Side-chain replacements in a nanobody against FlgN

The target, flagellar protein FlgN from Defluviitalea: MEINLLIQEMTLLGEKKIQLLKKAWELTEKQAQHCTEEQFFEFERLVNERQKCIDEMKTLDQSFEEKSSLLKKALSIHSLDEIDVNVYPVAQRLKKVREDIINHALRIKSLDDENKKVLEKLLHETSLELKKIRQGKAANQLYQYESPGSGGFYFDTKK

The starting binder, a 125-residue nanobody: QVQLVESGGGSVQAGGSLRLSCAASGRTDSTNAMAWFRQAPGKERENVAVILSIGGVTYYAESVKGRFTISRDNAKNTVYLQMNSLKPEDTAVYYCAALGSFSLRRILTGSYDYWGQGTQVTVSS

The predicted pose of the binder on its target:
Amino acid sequence: MEINLLIQEMTLLGEKKIQLLKKAWELTEKQAQHCTEEQFFEFERLVNERQKCIDEMKTLDQSFEEKSSLLKKALSIHSLDEIDVNVYPVAQRLKKVREDIINHALRIKSLDDENKKVLEKLLHETSLELKKIRQGKAANQLYQYESPGSGGFYFDTKK
Amino acid sequence: QVQLVESGGGSVQAGGSLRLSCAASGRTDSTNAMAWFRQAPGKERENVAVILSIGGVTYYAESVKGRFTISRDNAKNTVYLQMNSLKPEDTAVYYCAALGSFSLRRILTGSYDYWGQGTQVTVSS
């Protein structure tokens, strides 16, 4: 088993994940621009595109976990942070990539939480608009009911 | 086609808790929103809670915010409504519903494509 090759393969997987995280960030940022009733279809499209990135990342994560388990066993360690970079200098890149992945993921989560709150507020505001429409529709129906009827088209006020 | 089966209803004293379940089967990959509605005798059916397939975004009616929680287990194709601090005014038939289209107005107005048969929740004082 070539330890340096395994570390390099894990680093490549991490770099591919960073590219997907960058794309996911861009999609999440665009979602923030479309949190309106008029643009809700585009918001949905962007979420679906981001899900494709997430699904690809899950495949990369599975491959990374398999290699990580082999590496930990070969080095008799419990954490990748235990890798001695003086013995395996290629692990320095892996460490940096792992830090970058965490930072990108945290950034995306923060913006996604903000977008979720904005969308929840939009749902609430839309419900209030619909309530106003129903109240106006009911008032209009009452006006129509009071008008038509018994002798005049709209002006019968007798009981 | 999507079939929805509710369970978990029953009788409880005020202040108690119930957990409703809605098991979905069929083409569940075509549903973009799932929701709980309720209807008390003589009243209109009203939205209680919504969960969107995207991002796990949720919506709650004001009357249940902080007391009810909607959640989803995608592995089981099941949506839950955890109902805490129940009040007599929560007494109703609760319905699970699913919607394939992403229309905010349909999501909130109850124009859902698929409905369960309903489960009775009774809260006594």

The site was a mostly helical surface where the target's Phe40, Phe43, Val47, Leu119, Leu122, Leu123 and Leu130 lay among charged residues such as Glu37, Glu44 and Lys116. The nanobody met it mainly through CDR2 and CDR3. Numbering is sequential along each chain and follows no antibody scheme. All structures and outcomes here were computed, and none was verified by experiment.

1. The binder's Leu108, in CDR3, lay against the target's Leu123, Thr126, Ser127 and Leu130. According to the prediction, the Leu108 to Lys variant bound less well than the starting design, which remained the running best. It could not be placed reliably, probably because this largely nonpolar patch offered little to compensate a buried charge.

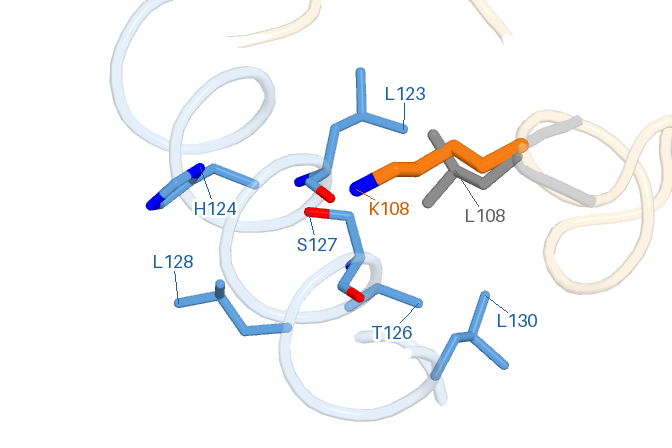
Leu108 to Lys laid onto the earlier pose, with the old side chain gray, the new one orange, and target residues including Leu123, Ser127 and Leu130 blue. Each close-up shows one of several predicted models, with close polar atoms joined by dashes; the text goes by what most predictions agree on, which may be fewer bonds.

2. Leu104 to Asn changed a CDR3 residue nestled among the target's Glu37, Phe40, Leu122 and Leu123. The replacement seemed to hurt predicted binding and was dropped. No dependable pose emerged. Asparagine is close to leucine in size, so its polarity was the likelier problem in these greasy surroundings.

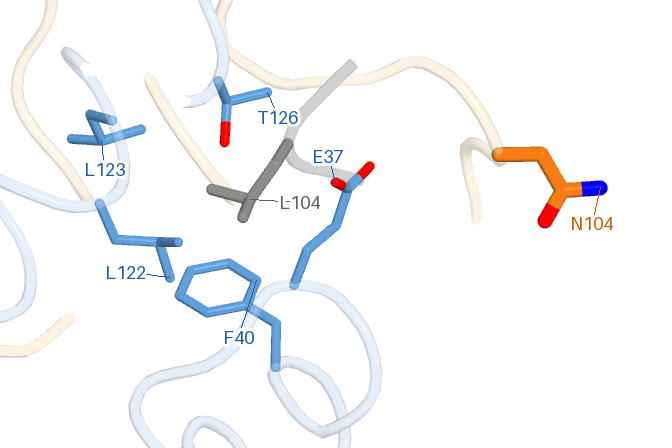
Leu104 to Asn laid onto the earlier pose, beside the target's Glu37, Phe40, Leu122 and Leu123.

3. Leu108 to Phe put an aromatic ring where leucine had met the target helix between Leu123 and Leu130. Modelled affinity stayed about where it was, and leucine was retained. The ring kept the same partners, while the binder's Leu52 gained contact with target Leu119 and Leu123, and its Phe102 made a backbone hydrogen bond to target Glu44. Position 108 apparently accepted extra bulk more readily than charge.

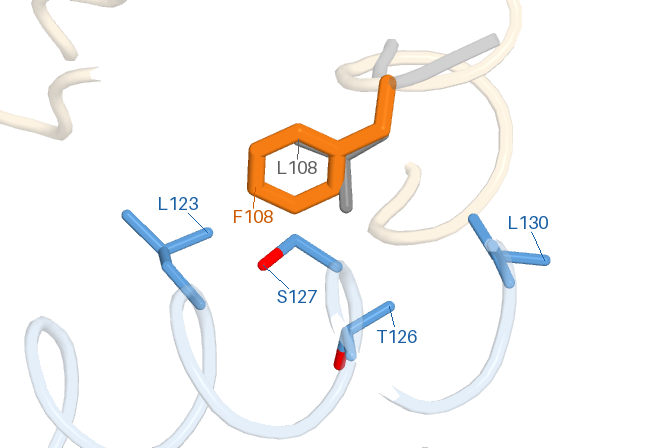
Leu108 to Phe, with the target's Leu123, Thr126, Ser127 and Leu130.

4. Ser101 to Thr added a methyl group to a CDR3 residue with no lasting target contact. The computed interaction roughly matched that of the running best, which stood. Although the pose shifted, threonine found no partner either, which may be why it mattered little.

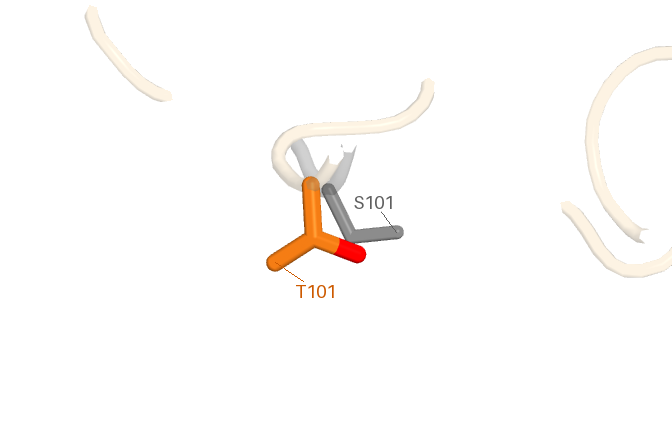
Ser101 to Thr, with no target residue near enough to draw.

5. Phe102 to Arg, Leu104 to Ser and Arg105 to Ile came together in CDR3. The phenylalanine had touched target Phe40 and Glu44, the leucine had occupied the patch around target Leu122, and the arginine had formed a salt bridge with target Glu37 while leaning on Leu130. Binding was predicted to be far poorer, and the set was discarded. There was no reliable pose. Losing both nonpolar surface and a charge pair was a plausible cause, but no single replacement could be blamed.

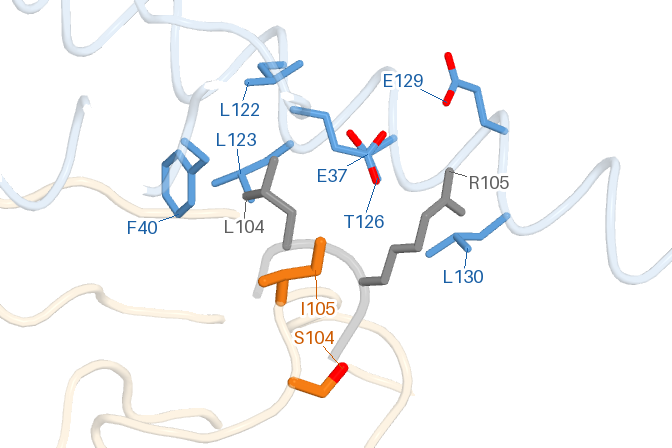
Leu104 to Ser and Arg105 to Ile laid onto the earlier pose, near the target's Glu37, Phe40, Leu123 and Leu130.

6. Arg105 to Lys kept the positive charge of the binder residue that reached target Glu37 and Leu130. By the prediction, this variant bound much like the running best, so arginine stayed. Lysine only grazed those two residues, suggesting that a firm salt bridge was dispensable.

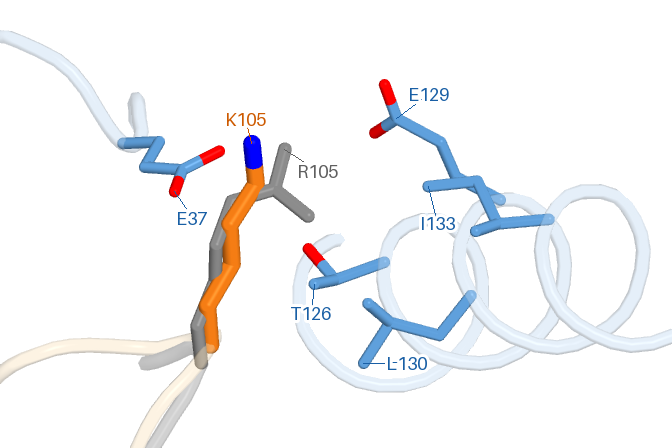
Arg105 to Lys, with the target's Glu37, Glu129 and Leu130.

7. Val57 to Lys altered a CDR2 residue that rested on the target's Lys116 and Leu119. It appeared to hurt modelled binding badly and was rejected. The binder had no settled placement. A long cationic chain probably suited neither the leucine surface nor the like charge beside it.

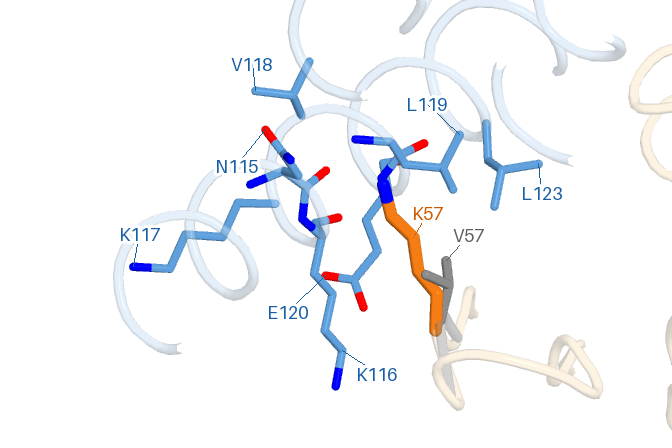
Val57 to Lys laid onto the earlier pose, near the target's Lys116, Leu119 and Glu120.

8. This design combined Thr58 to Ile, Leu104 to Gly and Arg105 to Leu. The CDR2 threonine had made a backbone hydrogen bond to target Glu120, while the CDR3 pair had covered target Glu37, Phe40 and nearby leucines. Predicted affinity fell steeply, and none was kept. No trustworthy pose remained. Stripping the side chain from position 104 was a reasonable suspect given design 2, though its share was not isolated.

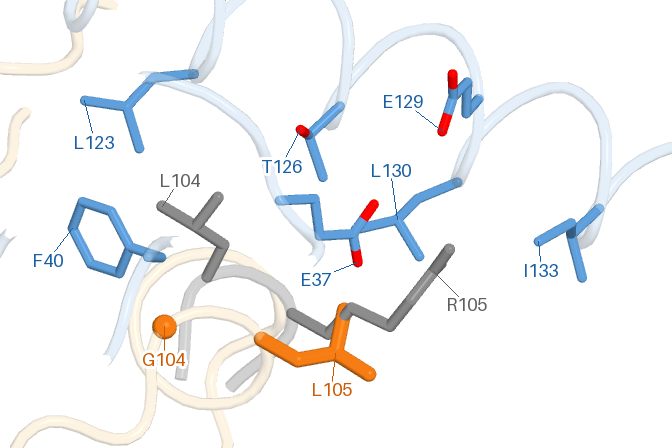
Arg105 to Leu and Leu104 to Gly laid onto the earlier pose, by the target's Glu37, Phe40, Leu123 and Leu130.

9. Thr58 to Leu changed only the binder residue with the backbone hydrogen bond to target Glu120. Carrying it, the binder formed a weaker computed interaction than the running best, so threonine stayed. The pose was uncertain, and a backbone contact did not explain a side-chain preference. Perhaps threonine helped hold the local strand in shape.

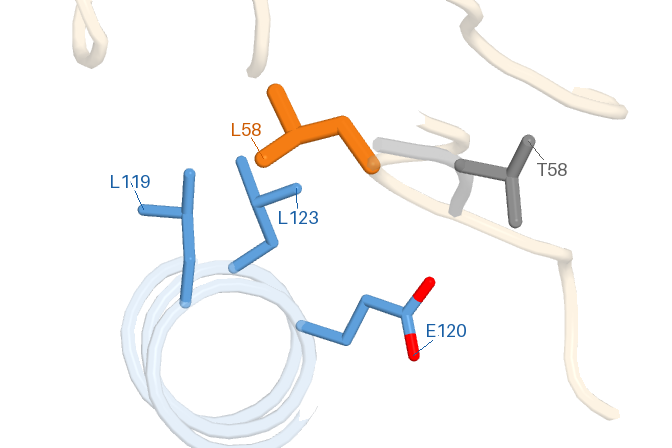
Thr58 to Leu laid onto the earlier pose, with the target's Leu119, Glu120 and Leu123.

10. Thr109 to Phe enlarged a CDR3 residue that touched target Leu130. Binding was expected to be comparable, and the running best was unchanged. The ring kept that contact and also reached target Arg134, possibly too far out on the rim to add much.

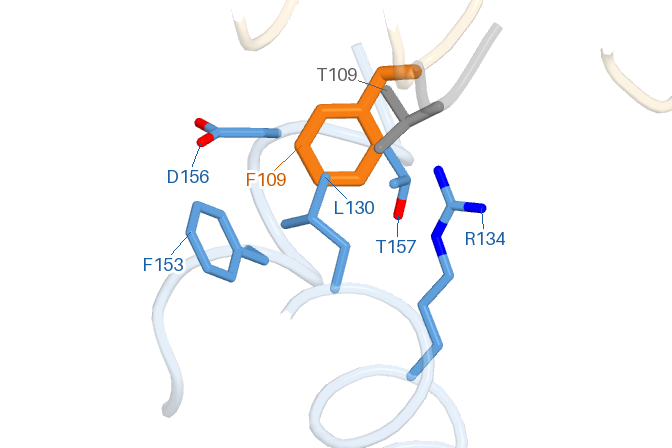
Thr109 to Phe, with target residues including Leu130, Arg134 and Phe153.

11. Gly55 to Leu gave a side chain to a CDR2 position that had no persistent contact. The prediction had this variant binding better, and it became the running best. The leucine lay against the target's Asp112, Asn115 and Lys116. Even polar residues offer carbon surface, and covering it probably extended the interface usefully.

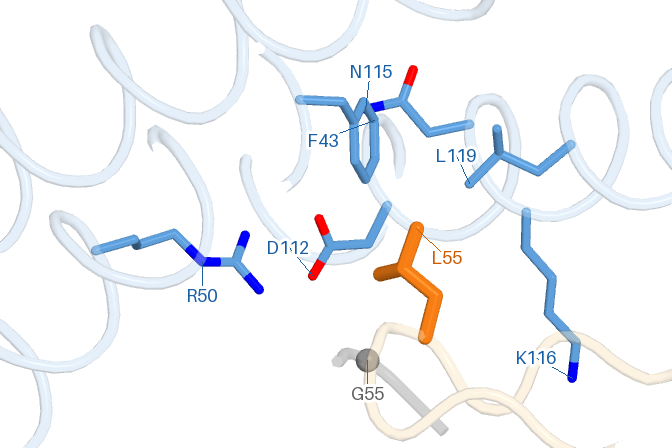
Gly55 to Leu, with the target's Phe43, Asp112, Asn115 and Lys116.

12. With Leu55 in place, the binder received Leu52 to Phe in CDR2, plus Phe102 to Leu and Ser111 to Gln in CDR3. Leu52 had only brushed target Phe40 and Leu123, Phe102 had sat by target Glu44, and Ser111 had no regular partner. The combination seemed to damage predicted binding severely and was dropped. Without a credible pose, the contacts could not show which replacement was responsible.

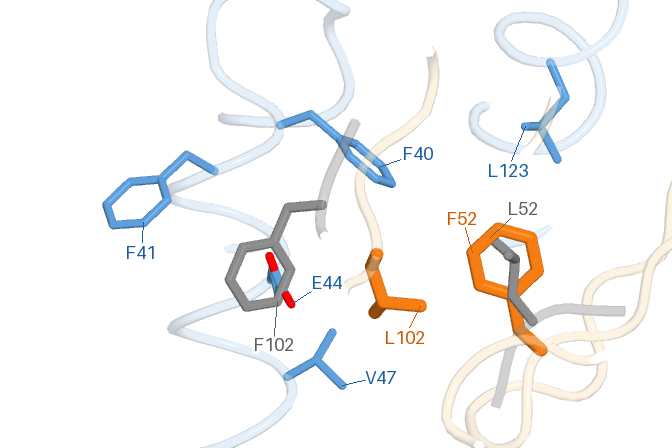
Phe102 to Leu and Leu52 to Phe, with the target's Phe40, Glu44 and Leu123.

13. Leu52 to Phe was then made alone, at the binder position that skimmed target Phe40 and Leu123. Computed affinity fell sharply, and the running best stood. Again the binder could not be placed with confidence. The ring may have lacked room with the loops arranged as they were, and it could have accounted for the loss in design 12.

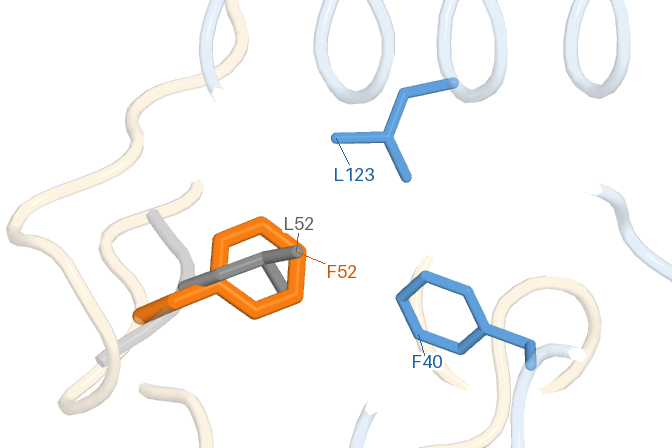
Leu52 to Phe, with the target's Phe40 and Leu123.

14. Leu55 to Ser, Tyr59 to Trp and Arg105 to Leu were made together. In the running best, the leucine touched target Asp112, Asn115 and Lys116, the CDR2 tyrosine touched target Leu123 and Ser127, and the arginine touched target Leu130. The modelled interaction about matched that of the running best, and the set was not adopted. In a shifted pose, Ser55 hydrogen-bonded to target Glu44, Trp59 kept both partners and hydrogen-bonded to target Ser127, and Leu105 still met target Leu130. Contacts gained elsewhere with target Phe40 and Asn48 may have offset others lost with Glu120 and Leu123.

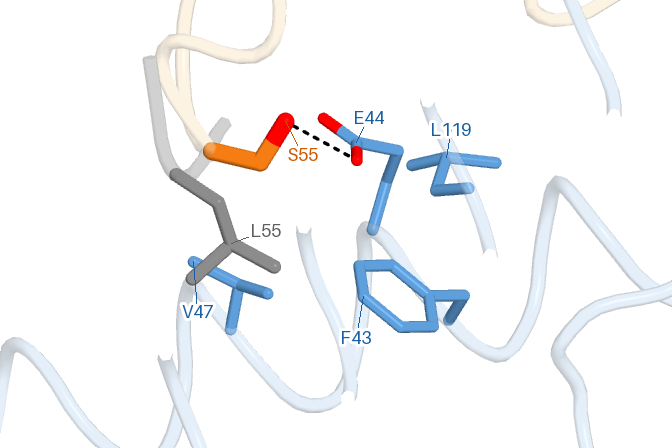
Leu55 to Ser, with the old binder laid onto the new pose, near the target's Phe43, Glu44, Val47 and Leu119.

15. Thr31 to Ile and Ala33 to Ile, in CDR1, accompanied Leu52 to Phe. Neither CDR1 residue had held a target contact, and Leu52 had lain just within reach of target Phe40 and Leu123. Binding was predicted to be better, and all three entered the running best. The pose shifted, seating Phe52 against target Phe40, Leu119 and Leu123. The binder's Ile54 gained target Asn48 and Gln51, its Leu55 traded target Asp112 and Asn115 for Val47, and its Val57 lost target Glu120. Neither isoleucine made a stable contact, so given design 13, one or both probably reshaped the loops to accommodate the ring.

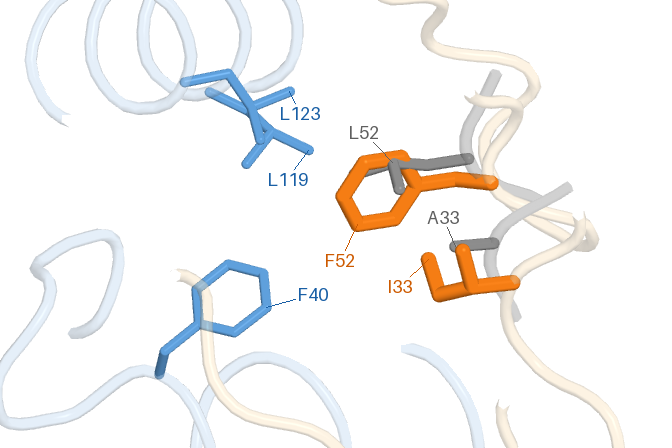
Leu52 to Phe and Ala33 to Ile, with the target's Phe40, Leu119 and Leu123.

16. Phe102 to Leu trimmed a CDR3 residue that now rested on target Glu44. According to the prediction, binding was about the same, and phenylalanine was retained. Leucine reached both Phe40 and Glu44 of the target, so an aromatic ring seemed unnecessary in this background.

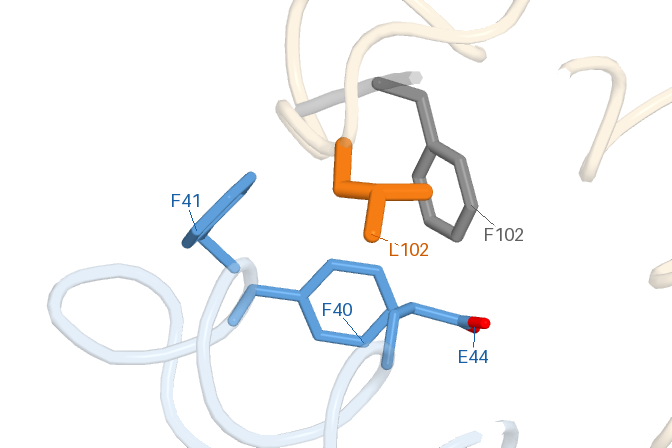
Phe102 to Leu, with the target's Phe40, Phe41 and Glu44.

17. Ser53 to Arg put a long, charged side chain at a CDR2 position with no consistent target contact. It seemed to help predicted binding and joined the running best. The arginine made only glancing contact with target Asn48, too little to explain the gain. Longer-range attraction to acidic target residues was one possibility.

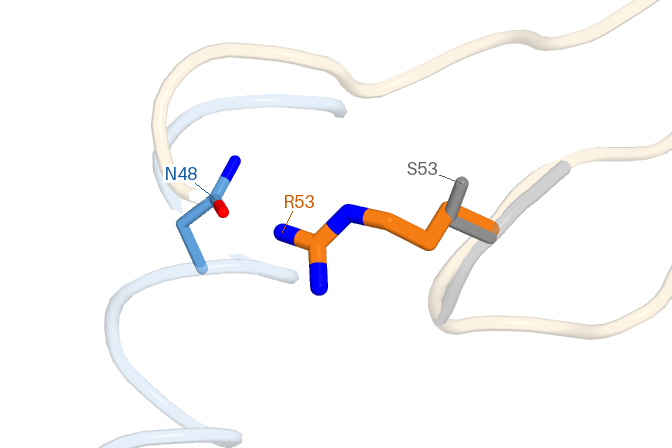
Ser53 to Arg, with the target's Asn48.

The best design overall was design 17, carrying Thr31 to Ile, Ala33 to Ile, Leu52 to Phe, Ser53 to Arg and Gly55 to Leu. It was predicted to bind far better than the start, although its interface was modelled with only moderate confidence.

Its sequence: QVQLVESGGGSVQAGGSLRLSCAASGRTDSINIMAWFRQAPGKERENVAVIFRILGVTYYAESVKGRFTISRDNAKNTVYLQMNSLKPEDTAVYYCAALGSFSLRRILTGSYDYWGQGTQVTVSS

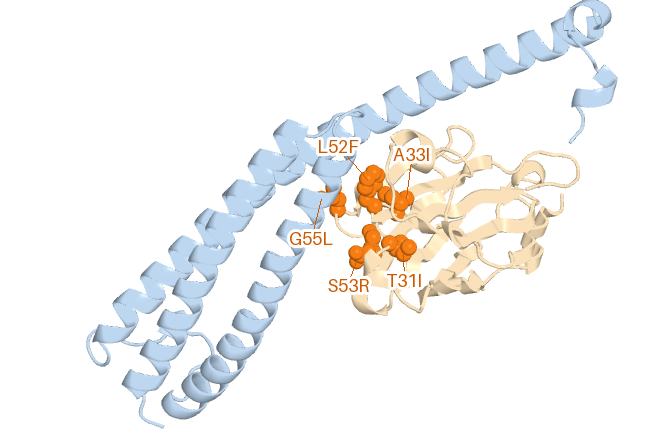
The whole final complex, with the target pale blue, the binder pale orange and the side chains that differ from the start as orange spheres.

Taken together, the predictions favored a binder that covered the target's nonpolar helical surface with nonpolar side chains. In CDR3, that meant Leu104 against target Phe40, Leu122 and Leu123, and leucine or phenylalanine at 108 against target Thr126, Ser127 and Leu130. Binder positions 101, 102, 105 and 109 each tolerated the single replacement tried there. Arg105 ended up paired with target Glu37 and Glu129, though lysine had served about as well earlier.

In CDR2, the favored design placed Val57 against target Lys116 and Leu119, Leu55 against target Phe43, Val47 and Lys116, and an aromatic residue at 59 over target Leu123 and Ser127. The binder's Ile54 also sat in the interface but was never varied. Threonine was preferred to leucine at 58, and arginine to serine at 53, for reasons the contacts left open. Phe52 spanned target Phe40, Leu119 and Leu123, but was favored only alongside the CDR1 isoleucines.

The predictions argued against lysine at binder positions 57 and 108, against a polar or very small residue at 104, and against enlarging Leu52 to Phe without the accompanying changes in CDR1.